The target is an EAL domain-containing protein from Shewanella, or possibly one domain of it: MEGFYANLHQKELLNLSLEQLHQLAAIDYRHLDVLALAGHKIARLFINIEARIISSLEAELVWLKETLKQQEVELVVEITERLSAKIATTAFASIAKLHDFGVKFALDDFEPQGDLRRHWINTACVDYIKLILPRGFEKSEKVRLDFIDYIYQLKNQAQVKVIVEKVETLEQFLAMELVPYDGLQGYLFSQPEKLAQIELHRHAFG

The starting antibody Fv, with VH and VL each numbered sequentially: VH: EVQLVESGGGLVQPGGSLRLSCAASGYDFSDFYMHWVRQAPGKGLEWVARVYDFFGSTSYNQKFKGRFTLSVDNSKNTAYLQMNSLRAEDTAVYYCARDSLDWWGQGTLVTVSS VL: DIQMTQSPSSLSASVGDRVTITCRSSQSIKHSNGNNYLHWYQQKPGKAPKLLIYTASRLQSGVPSRFSGSGSGTDFTLTISSLQPEDFATYFCSQDYNKQVTFGQGTKVEIK

Computed backbone of the complex, before any changes:
């Protein structure tokens, strides 16, 4: 998904995003029959929205949030890291407004150093932070402890939930015992699947 | 077998520059922190810096702020210490060490003298 | 910075003696996970340091059981229960509790 949309002109990106929102709203999540779900209900739907178009999607995101709520599905909008300082300022105004209307937000691929979105965390408008599992996590106790400490720092700084991404092996998962995560994502839990034109990723919440 | 081999030490004049290398083998280099630690002749151990790619950050001993730069090349399993504006007090054996300092190289001698 | 102070700076001992070396940190290095991030190293002349004890009390693989570590918070001890000829060396403590690493000044153990 990211690679496909990264080079689109803003108008084309907006049109594709609107089509995607309408497709997601039409799905019957209560009776979704996908083998990867193994009879589990979808409780949360995470969608990627580029910061440069979020201001043009405000009404549609509120509508989608309410439509999904009727099926007991929480909408979470993931904001990608592809932004400039100007886009970050404009996007935050929309994020704050949408959050007041009950839309939840996640920071995708959050970088501890230099992330322009880091200033949003203390504003109570960010509900989730997604972190990539550090390389060597299962092999180095020091890397693991520093990652654990960083997650505690984030949660002490703000009321956020943390999702750890790219959990690929059982060894990695077993090493997660003391990590204060709220959710996990990775090939260990499910491979990416397409539903119509939409790529689905399963999040495991603990 | 885990092995760390430092190289690039030698004699350099004050104000000069030198780049040290630490070649690692026997483990997945990018999975662990890498440190540089130095020891002046007859003196104790002094930590210089560490690097870990995930956080995109390098931690330095403030004593060396702006003069020393730690970098890595994962394709070569090698860490580098770029030392600029060298002074006589930088004369030391420079060791590389893994992670929680559980494995050390043999060291490379840097001598800063006119 | 967390300062590490070792005592004594040097000592003389005979083979078979019990040797104790202390290390004090300027602030607690006990992590919320219960571990004390204090480590002990042995260094012989012309050689790199060798890890002996990690996390205050855990013996590194291949290190003789006559070495032991104890302590918590700010006060730590390395003990050699019966000194052997190969144990005459300089010993360092270190902390890596935070993003910084600091060493004690060292304790030289010499033959009496």
């Amino acid at each position: 998904m990211e690679g496909f949309y990264a080079n689109l002109h803003q108008k084309e990106l907006l049109n594709l995003s609107l089509e995607q929102l309408h497709q997601l709203a039409a799905i019957d999540y209560r009776h979704l029959d996908v083998l990867a779900l193994a009879g589990h209900k979808i409780a949360r739907l995470f969608i990627n929205i580029e910061a440069r178009i979020i201001s043009s999607l405000e009404a549609e995101l509120v509508w989608l949030k309410e439509t999904l709520k009727q099926q007991e599905v929480e909408l979470v909008v993931e904001i990608t890291e592809r932004l400039s300082a100007k886009i970050a300022t404009t996007a935050f105004a929309s994020i704050a407004k949408l959050h007041d209307f009950g839309v939840k937000f996640a920071l995708d691929d959050f970088e501890p150093q230099g992330d322009l979105r880091r200033h949003w965390i203390n504003t109570a408008c960010v509900d989730y932070i997604k972190l990539i599992l550090p390389r060597g996590f299962e092999k180095s106790e020091k890397v693991r402890l520093d990652f654990i400490d960083y997650i505690y720092q984030l949660k002490n700084q703000a009321q956020v939930k943390v999702i750890v991404e790219k959990v690929e092996t059982l060894e990695q998962f077993l090493a997660m015992e003391l990590v204060p995560y709220d959710g996990l994502q990775g090939y260990l839990f499910s491979q990416p699947e397409k539903l119509a034109q939409i790529e689905l990723h399963r999040h495991a919440f603990g | 077998e885990v092995q760390l081999v430092e190289s690039g030490g030698g004699l350099v004049q004050p104000g000069g520059s030198l780049r040290l290398s630490c070649a690692a083998s026997g483990y997945d280099f990018s999975d662990f922190y890498m440190h540089w630690v130095r020891q002046a002749p007859g003196k104790g151990l002094e930590w210089v810096a560490r690097v870990y790619d995930f956080f995109g950050s390098t931690s330095y001993n403030q004593k060396f702020k702006g003069r020393f730069t730690l970098s890595v090349d994962n394709s070569k399993n090698t860490a580098y210490l770029q030392m600029n504006s060298l002074r006589a007090e930088d004369t030391a054996v420079y060791y590389c060490a893994r992670d929680s300092l559980d494995w050390w190289g043999q060291g490379t001698l840097v001598t800063v003298s006119s | 910075d967390i300062q590490m102070t070792q005592s004594p700076s040097s000592l003389s001992a005979s083979v078979g003696d019990r040797v104790t070396i202390t290390c004090r940190s300027s602030q607690s290095i006990k992590h919320s996970n219960g571990n004390n991030y204090l480590h002990w190293y042995q260094q012989k002349p012309g050689k790199a340091p060798k890890l002996l004890i990690y996390t205050a009390s855990r013996l590194q693989s291949g290190v003789p059981s006559r070495f032991s570590g104890s302590g918590s918070g700010t006060d730590f001890t390395l003990t050699i229960s019966s000194l052997q000829p190969e144990d005459f060396a300089t010993y360092f403590c270190s902390q890596d509790y935070n993003k910084q690493v600091t060493f004690g000044q060292g304790t030289k153990v010499e033959i009496k």

All structures and binding effects here are inferred by computation, not observed in experiments.

We begin with asparagine in place of VH Tyr33. This CDR-H1 tyrosine rests against the target's helical residues Lys142 and Val143 and hydrogen-bonds to Asp146. Following the mutation, the Fv is predicted to bind far less tightly than the starting design. No reliable pose emerges. Asparagine can form hydrogen bonds, but it probably lacks the reach and surface to replace the ring.

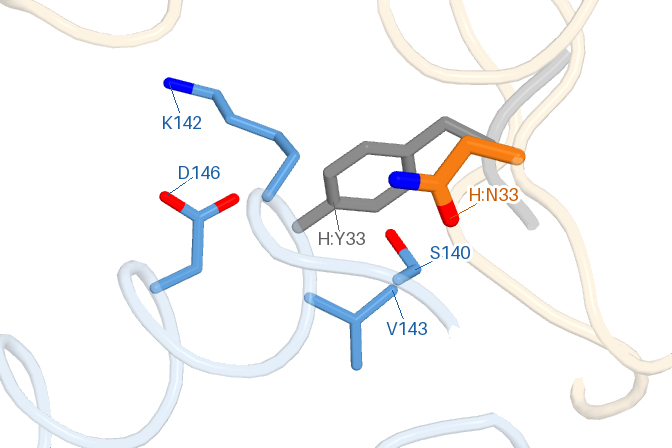
Asparagine (orange) in place of VH Tyr33 (gray), laid onto the earlier pose, with target Ser140, Lys142, Val143 and Asp146 (blue). Only one of the repeated predictions is pictured each time, with dashes for its possible hydrogen bonds; the text goes by what most predictions agree on, which may be fewer bonds.

Next comes glutamate in place of the same VH Tyr33. This variant is predicted to be a far worse binder than the starting design, and it cannot be placed with confidence. Although glutamate might pair with target Lys142, it sacrifices the ring and would bring negative charge toward Asp146.

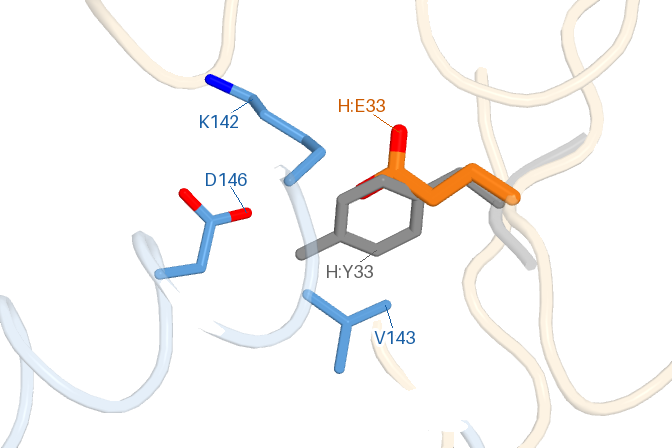
Glutamate at VH 33, laid onto the earlier pose, with target Lys142, Val143 and Asp146.

Now take aspartate in place of VH Tyr33. Its computed association with the target is strongly disfavored relative to the starting design, again with an uncertain pose. Neutral and acidic replacements fare alike, so loss of the tyrosine's packing and hydrogen bond is a likelier common cause than charge. We keep Tyr33.

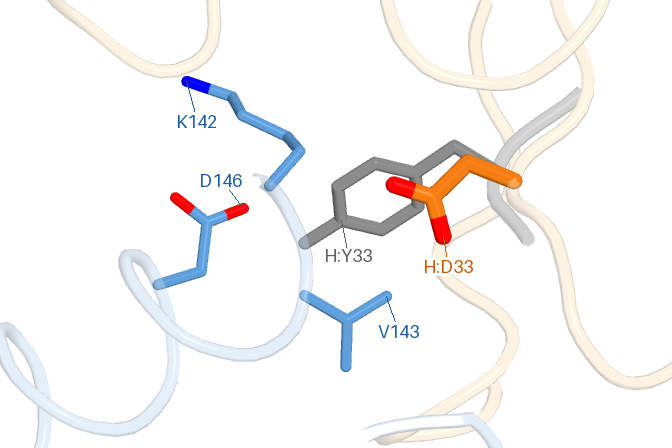
Aspartate at VH 33, laid onto the earlier pose, with target Lys142, Val143 and Asp146.

The next design has glycine in place of VH Ser30 and tyrosine in place of VH Phe55. The serine touches and hydrogen-bonds to target Arg135, while the phenylalanine, in CDR-H2, lies against Pro112, Asp146, Phe147 and Tyr150. The predicted effect is improved target engagement, making this the best design so far, and both mutations carry forward.

Gly30 only grazes Arg135. Tyr55 packs against target Pro112, Pro134 and Phe147 and hydrogen-bonds to the backbone of Ile132. An unfavorable approach of VH Arg50 to target Lys142 also disappears. The new hydroxyl plausibly anchors the ring, but neither mutation is tested alone.

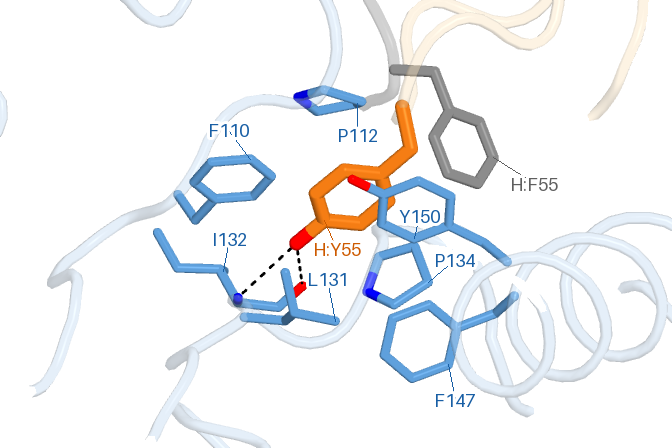
Tyrosine at VH 55, with target Phe110, Pro112, Leu131, Ile132, Pro134, Phe147 and Tyr150.

In CDR-L3, consider histidine in place of VL Gln100, which has no lasting contact with the target. Swap it in and the Fv is expected to bind much like the best design so far. Histidine finds no steady partner either, which probably explains the indifference. Gln100 stays.

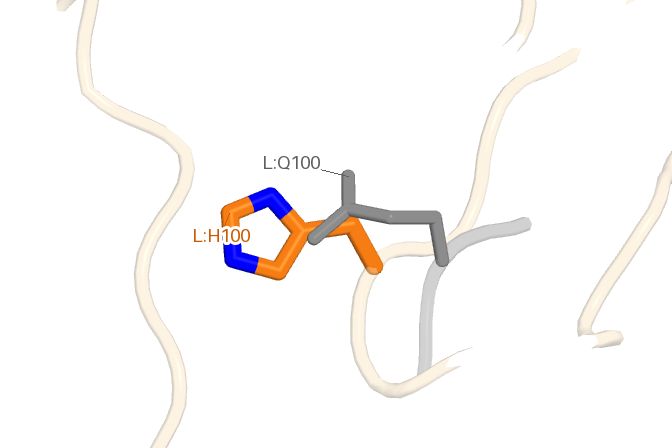
Histidine at VL 100, with no target residue near enough to draw.

Now we put tryptophan in place of VH Gly30, at the fringe of target Arg135. The prediction is essentially no difference from the best design so far. The indole does pack against the arginine, but contact with a flexible loop side chain may be worth little. Gly30 stays.

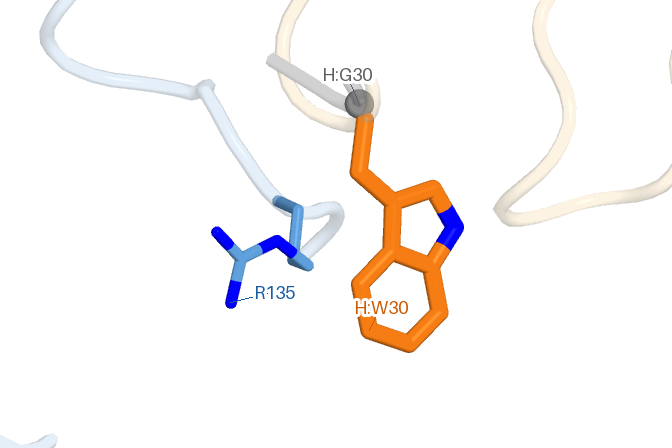
Tryptophan at VH 30, with target Arg135.

Another design combines phenylalanine in place of VH Tyr33 with aspartate in place of VL Asn33. The tyrosine contacts target Lys142, Val143 and Asp146, whereas the CDR-L1 asparagine just brushes Glu141 and Leu145. Following these mutations, the Fv is predicted to bind far less tightly than the best design so far, and both are dropped.

There is no trustworthy pose to inspect. Phenylalanine lacks the hydroxyl that bonds to Asp146, and the new aspartate may repel Glu141. Either or both could be responsible.

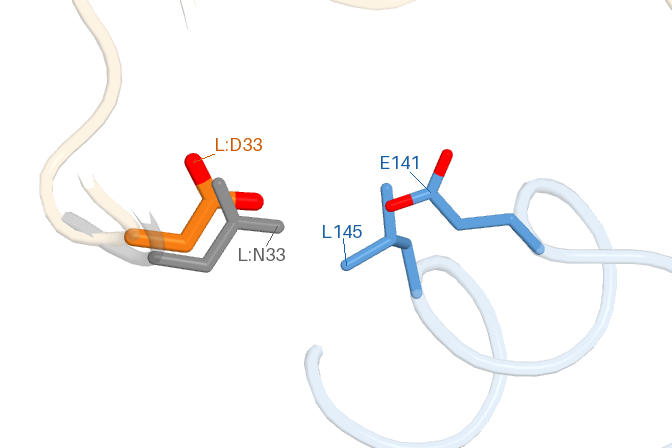
Aspartate at VL 33, laid onto the earlier pose, with target Glu141 and Leu145.

Next, threonine goes in place of both VH Asp28, which forms a salt bridge with target Lys139, and VH Ser57, which scarcely reaches Asp146. The variant is predicted to be about as good a binder as the best design so far. Thr28 only skims Arg135 and Lys139, and Thr57 has no steady contact. The salt bridge may contribute little here, though the paired mutations could mask each other. Neither is kept.

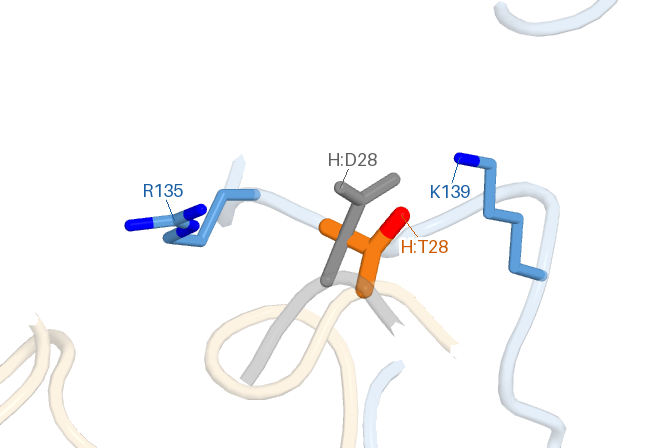
Threonine at VH 28, with target Arg135 and Lys139.

Consider serine in place of VH Asp31. This aspartate packs against target Arg135, Gly136 and Lys139, forms salt bridges with both basic residues, and hydrogen-bonds to the glycine's backbone. With serine, the computed association is favored over the best design so far, so we adopt the mutation.

Ser31 retains only packing against Arg135. VH Asp28 gains a salt bridge to that arginine, while VH Arg50 again approaches target Lys142. These contacts do not readily explain the gain. Perhaps one acid serves this basic patch well enough, and a second costs more to strip of water than it returns.

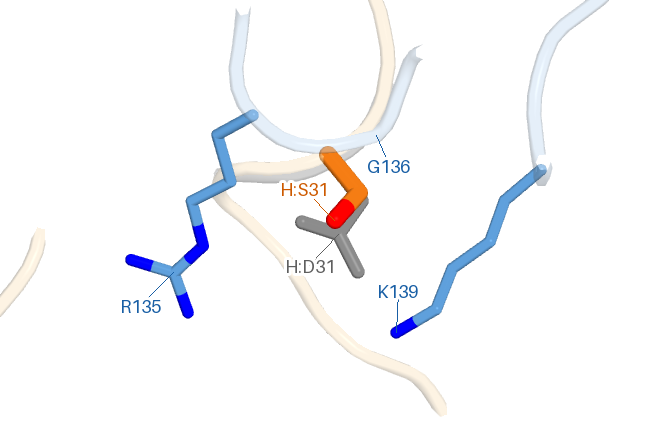
Serine at VH 31, with target Arg135, Gly136 and Lys139.

We then put threonine in place of VH Ser31, the residue now resting on target Arg135. The predicted effect is reduced target engagement relative to the best design so far, so serine remains.

Thr31 lies against Gly136 and Lys139 instead, and VH Asp28 loses its salt bridge to Lys139. VH Tyr52 leaves target Pro134 and moves its backbone hydrogen bond from Arg135 to Gly136, while VH Tyr55 picks up Tyr150. The branched side chain seems to disturb the fit against this target loop.

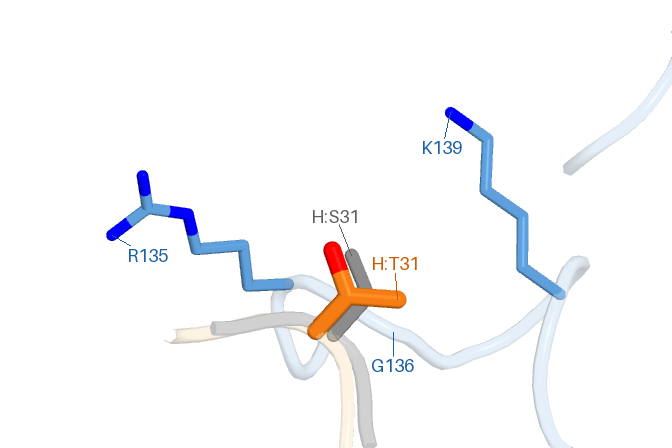
Threonine at VH 31, with target Arg135, Gly136 and Lys139.

In CDR-H2, take histidine in place of VH Tyr52, which packs against target Pro134 and Val143 and hydrogen-bonds to the Arg135 backbone. Swap it in and modelled binding ends up about level with the best design so far. His52 keeps the hydrogen bond and the Val143 contact, which may be the essentials. Neighboring VH Phe54 trades target Ile132 and Leu133 for Phe147. We retain Tyr52.

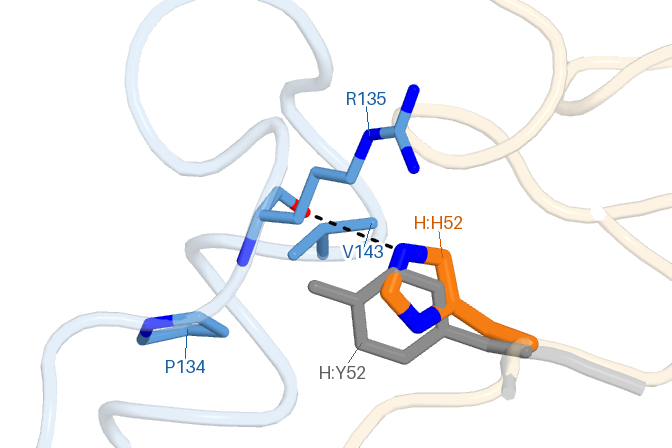
Histidine at VH 52, with target Pro134, Arg135 and Val143.

The next design has tyrosine in place of VH Gly30 and glutamate in place of VL Tyr97. The old residues lightly touch target Arg135 and Lys142, respectively. The prediction is far worse binding than the best design so far, and neither mutation is kept.

The pose shifts, with Tyr30 against Arg135 and Glu97 making no steady contact, even with the lysine. The earlier tolerance of tryptophan at VH 30 casts suspicion on the VL mutation, but this design cannot separate the two.

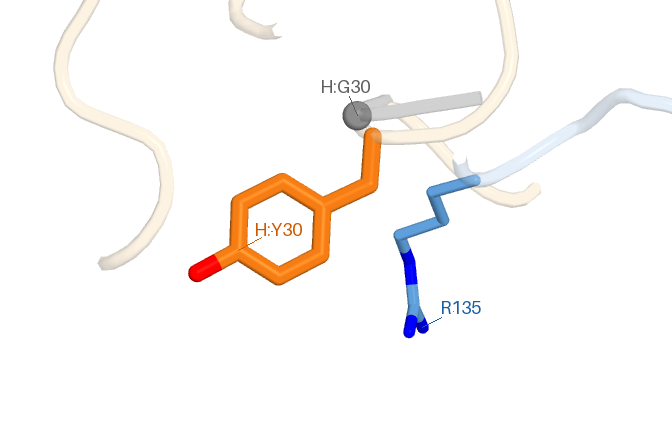
Tyrosine at VH 30, with target Arg135.

Now consider isoleucine in place of VH Arg50, which forms a salt bridge with target Asp146 but sits near the like charge of Lys142. Following this mutation, the Fv is predicted to bind less tightly than the best design so far.

Ile50 packs against Lys142, and the salt bridge is gone. VH Tyr52 also loses target Pro134, and VL Asp96 loses its backbone hydrogen bond to Lys142. Arginine's interactions apparently outweigh its repulsion, so it stays.

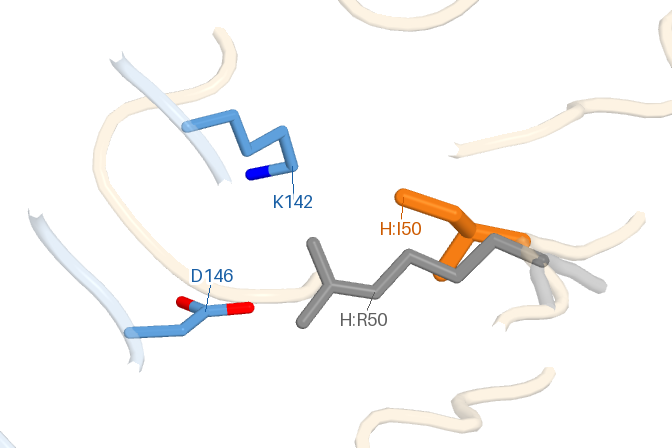
Isoleucine at VH 50, with target Lys142 and Asp146.

Elsewhere in CDR-H2, we put tryptophan in place of VH Ser57, which has no steady target contact. This variant is predicted to be a better binder than the best design so far, and we keep it.

Trp57 packs against target Asp146, Phe147 and Tyr150, although VH Ser31 loses Arg135 and VH Phe54 loses Leu133. The indole probably helps by covering an aromatic helix surface that serine and threonine are too short to reach.

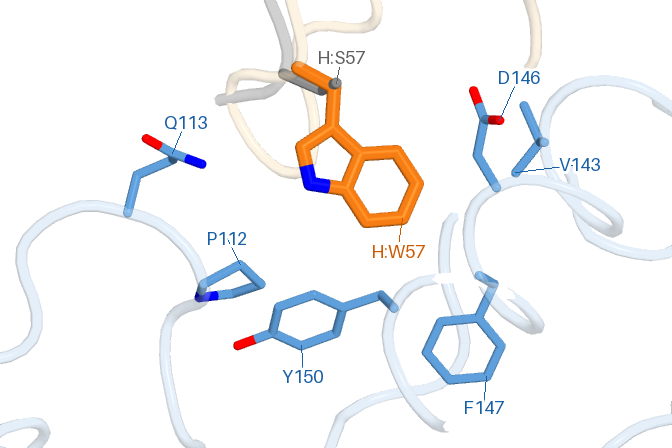
Tryptophan at VH 57, with target Pro112, Gln113, Val143, Asp146, Phe147 and Tyr150.

This is the best design overall, with a confidently modelled interface and far better predicted binding than the start. It carries VH Gly30, Ser31, Tyr55 and Trp57, with VL unchanged: VH: EVQLVESGGGLVQPGGSLRLSCAASGYDFGSFYMHWVRQAPGKGLEWVARVYDFYGWTSYNQKFKGRFTLSVDNSKNTAYLQMNSLRAEDTAVYYCARDSLDWWGQGTLVTVSS VL: DIQMTQSPSSLSASVGDRVTITCRSSQSIKHSNGNNYLHWYQQKPGKAPKLLIYTASRLQSGVPSRFSGSGSGTDFTLTISSLQPEDFATYFCSQDYNKQVTFGQGTKVEIK

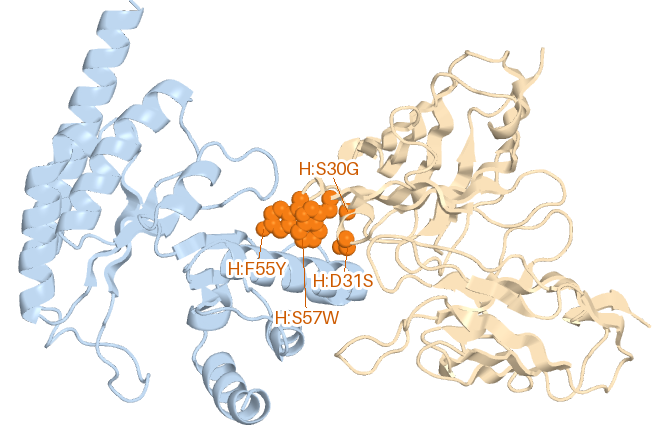
The final complex, with the target pale blue, the Fv pale orange and the mutated side chains as orange spheres.

For this target, the predictions favor aromatic CDR-H2 side chains over the surface formed by Pro112, Ile132, Pro134, Phe147 and Tyr150. That means VH Phe54, Tyr55 with its backbone hydrogen bond, and a large ring at VH 57. VH 52 suits a ring that can hydrogen-bond, either tyrosine or histidine.

At the target helix bearing Lys142, Val143 and Asp146, they favor VH Tyr33 for packing and hydrogen bonding, and VH Arg50 for its salt bridge. VH Phe32 and Asp99 and VL Tyr37 and Asp96 add modelled contacts along target residues 139 to 145, though they are untested by mutation.

Near target Arg135 and Lys139, the predictions favor serine over aspartate or threonine at VH 31, with VH Asp28 supplying the negative charge. Tryptophan at VH 30 and histidine at VL 100 offer no predicted gain. The changes to avoid are smaller polar or acidic residues at VH 33, isoleucine at VH 50, and two pairings: VH Phe33 with VL Asp33, and VH Tyr30 with VL Glu97.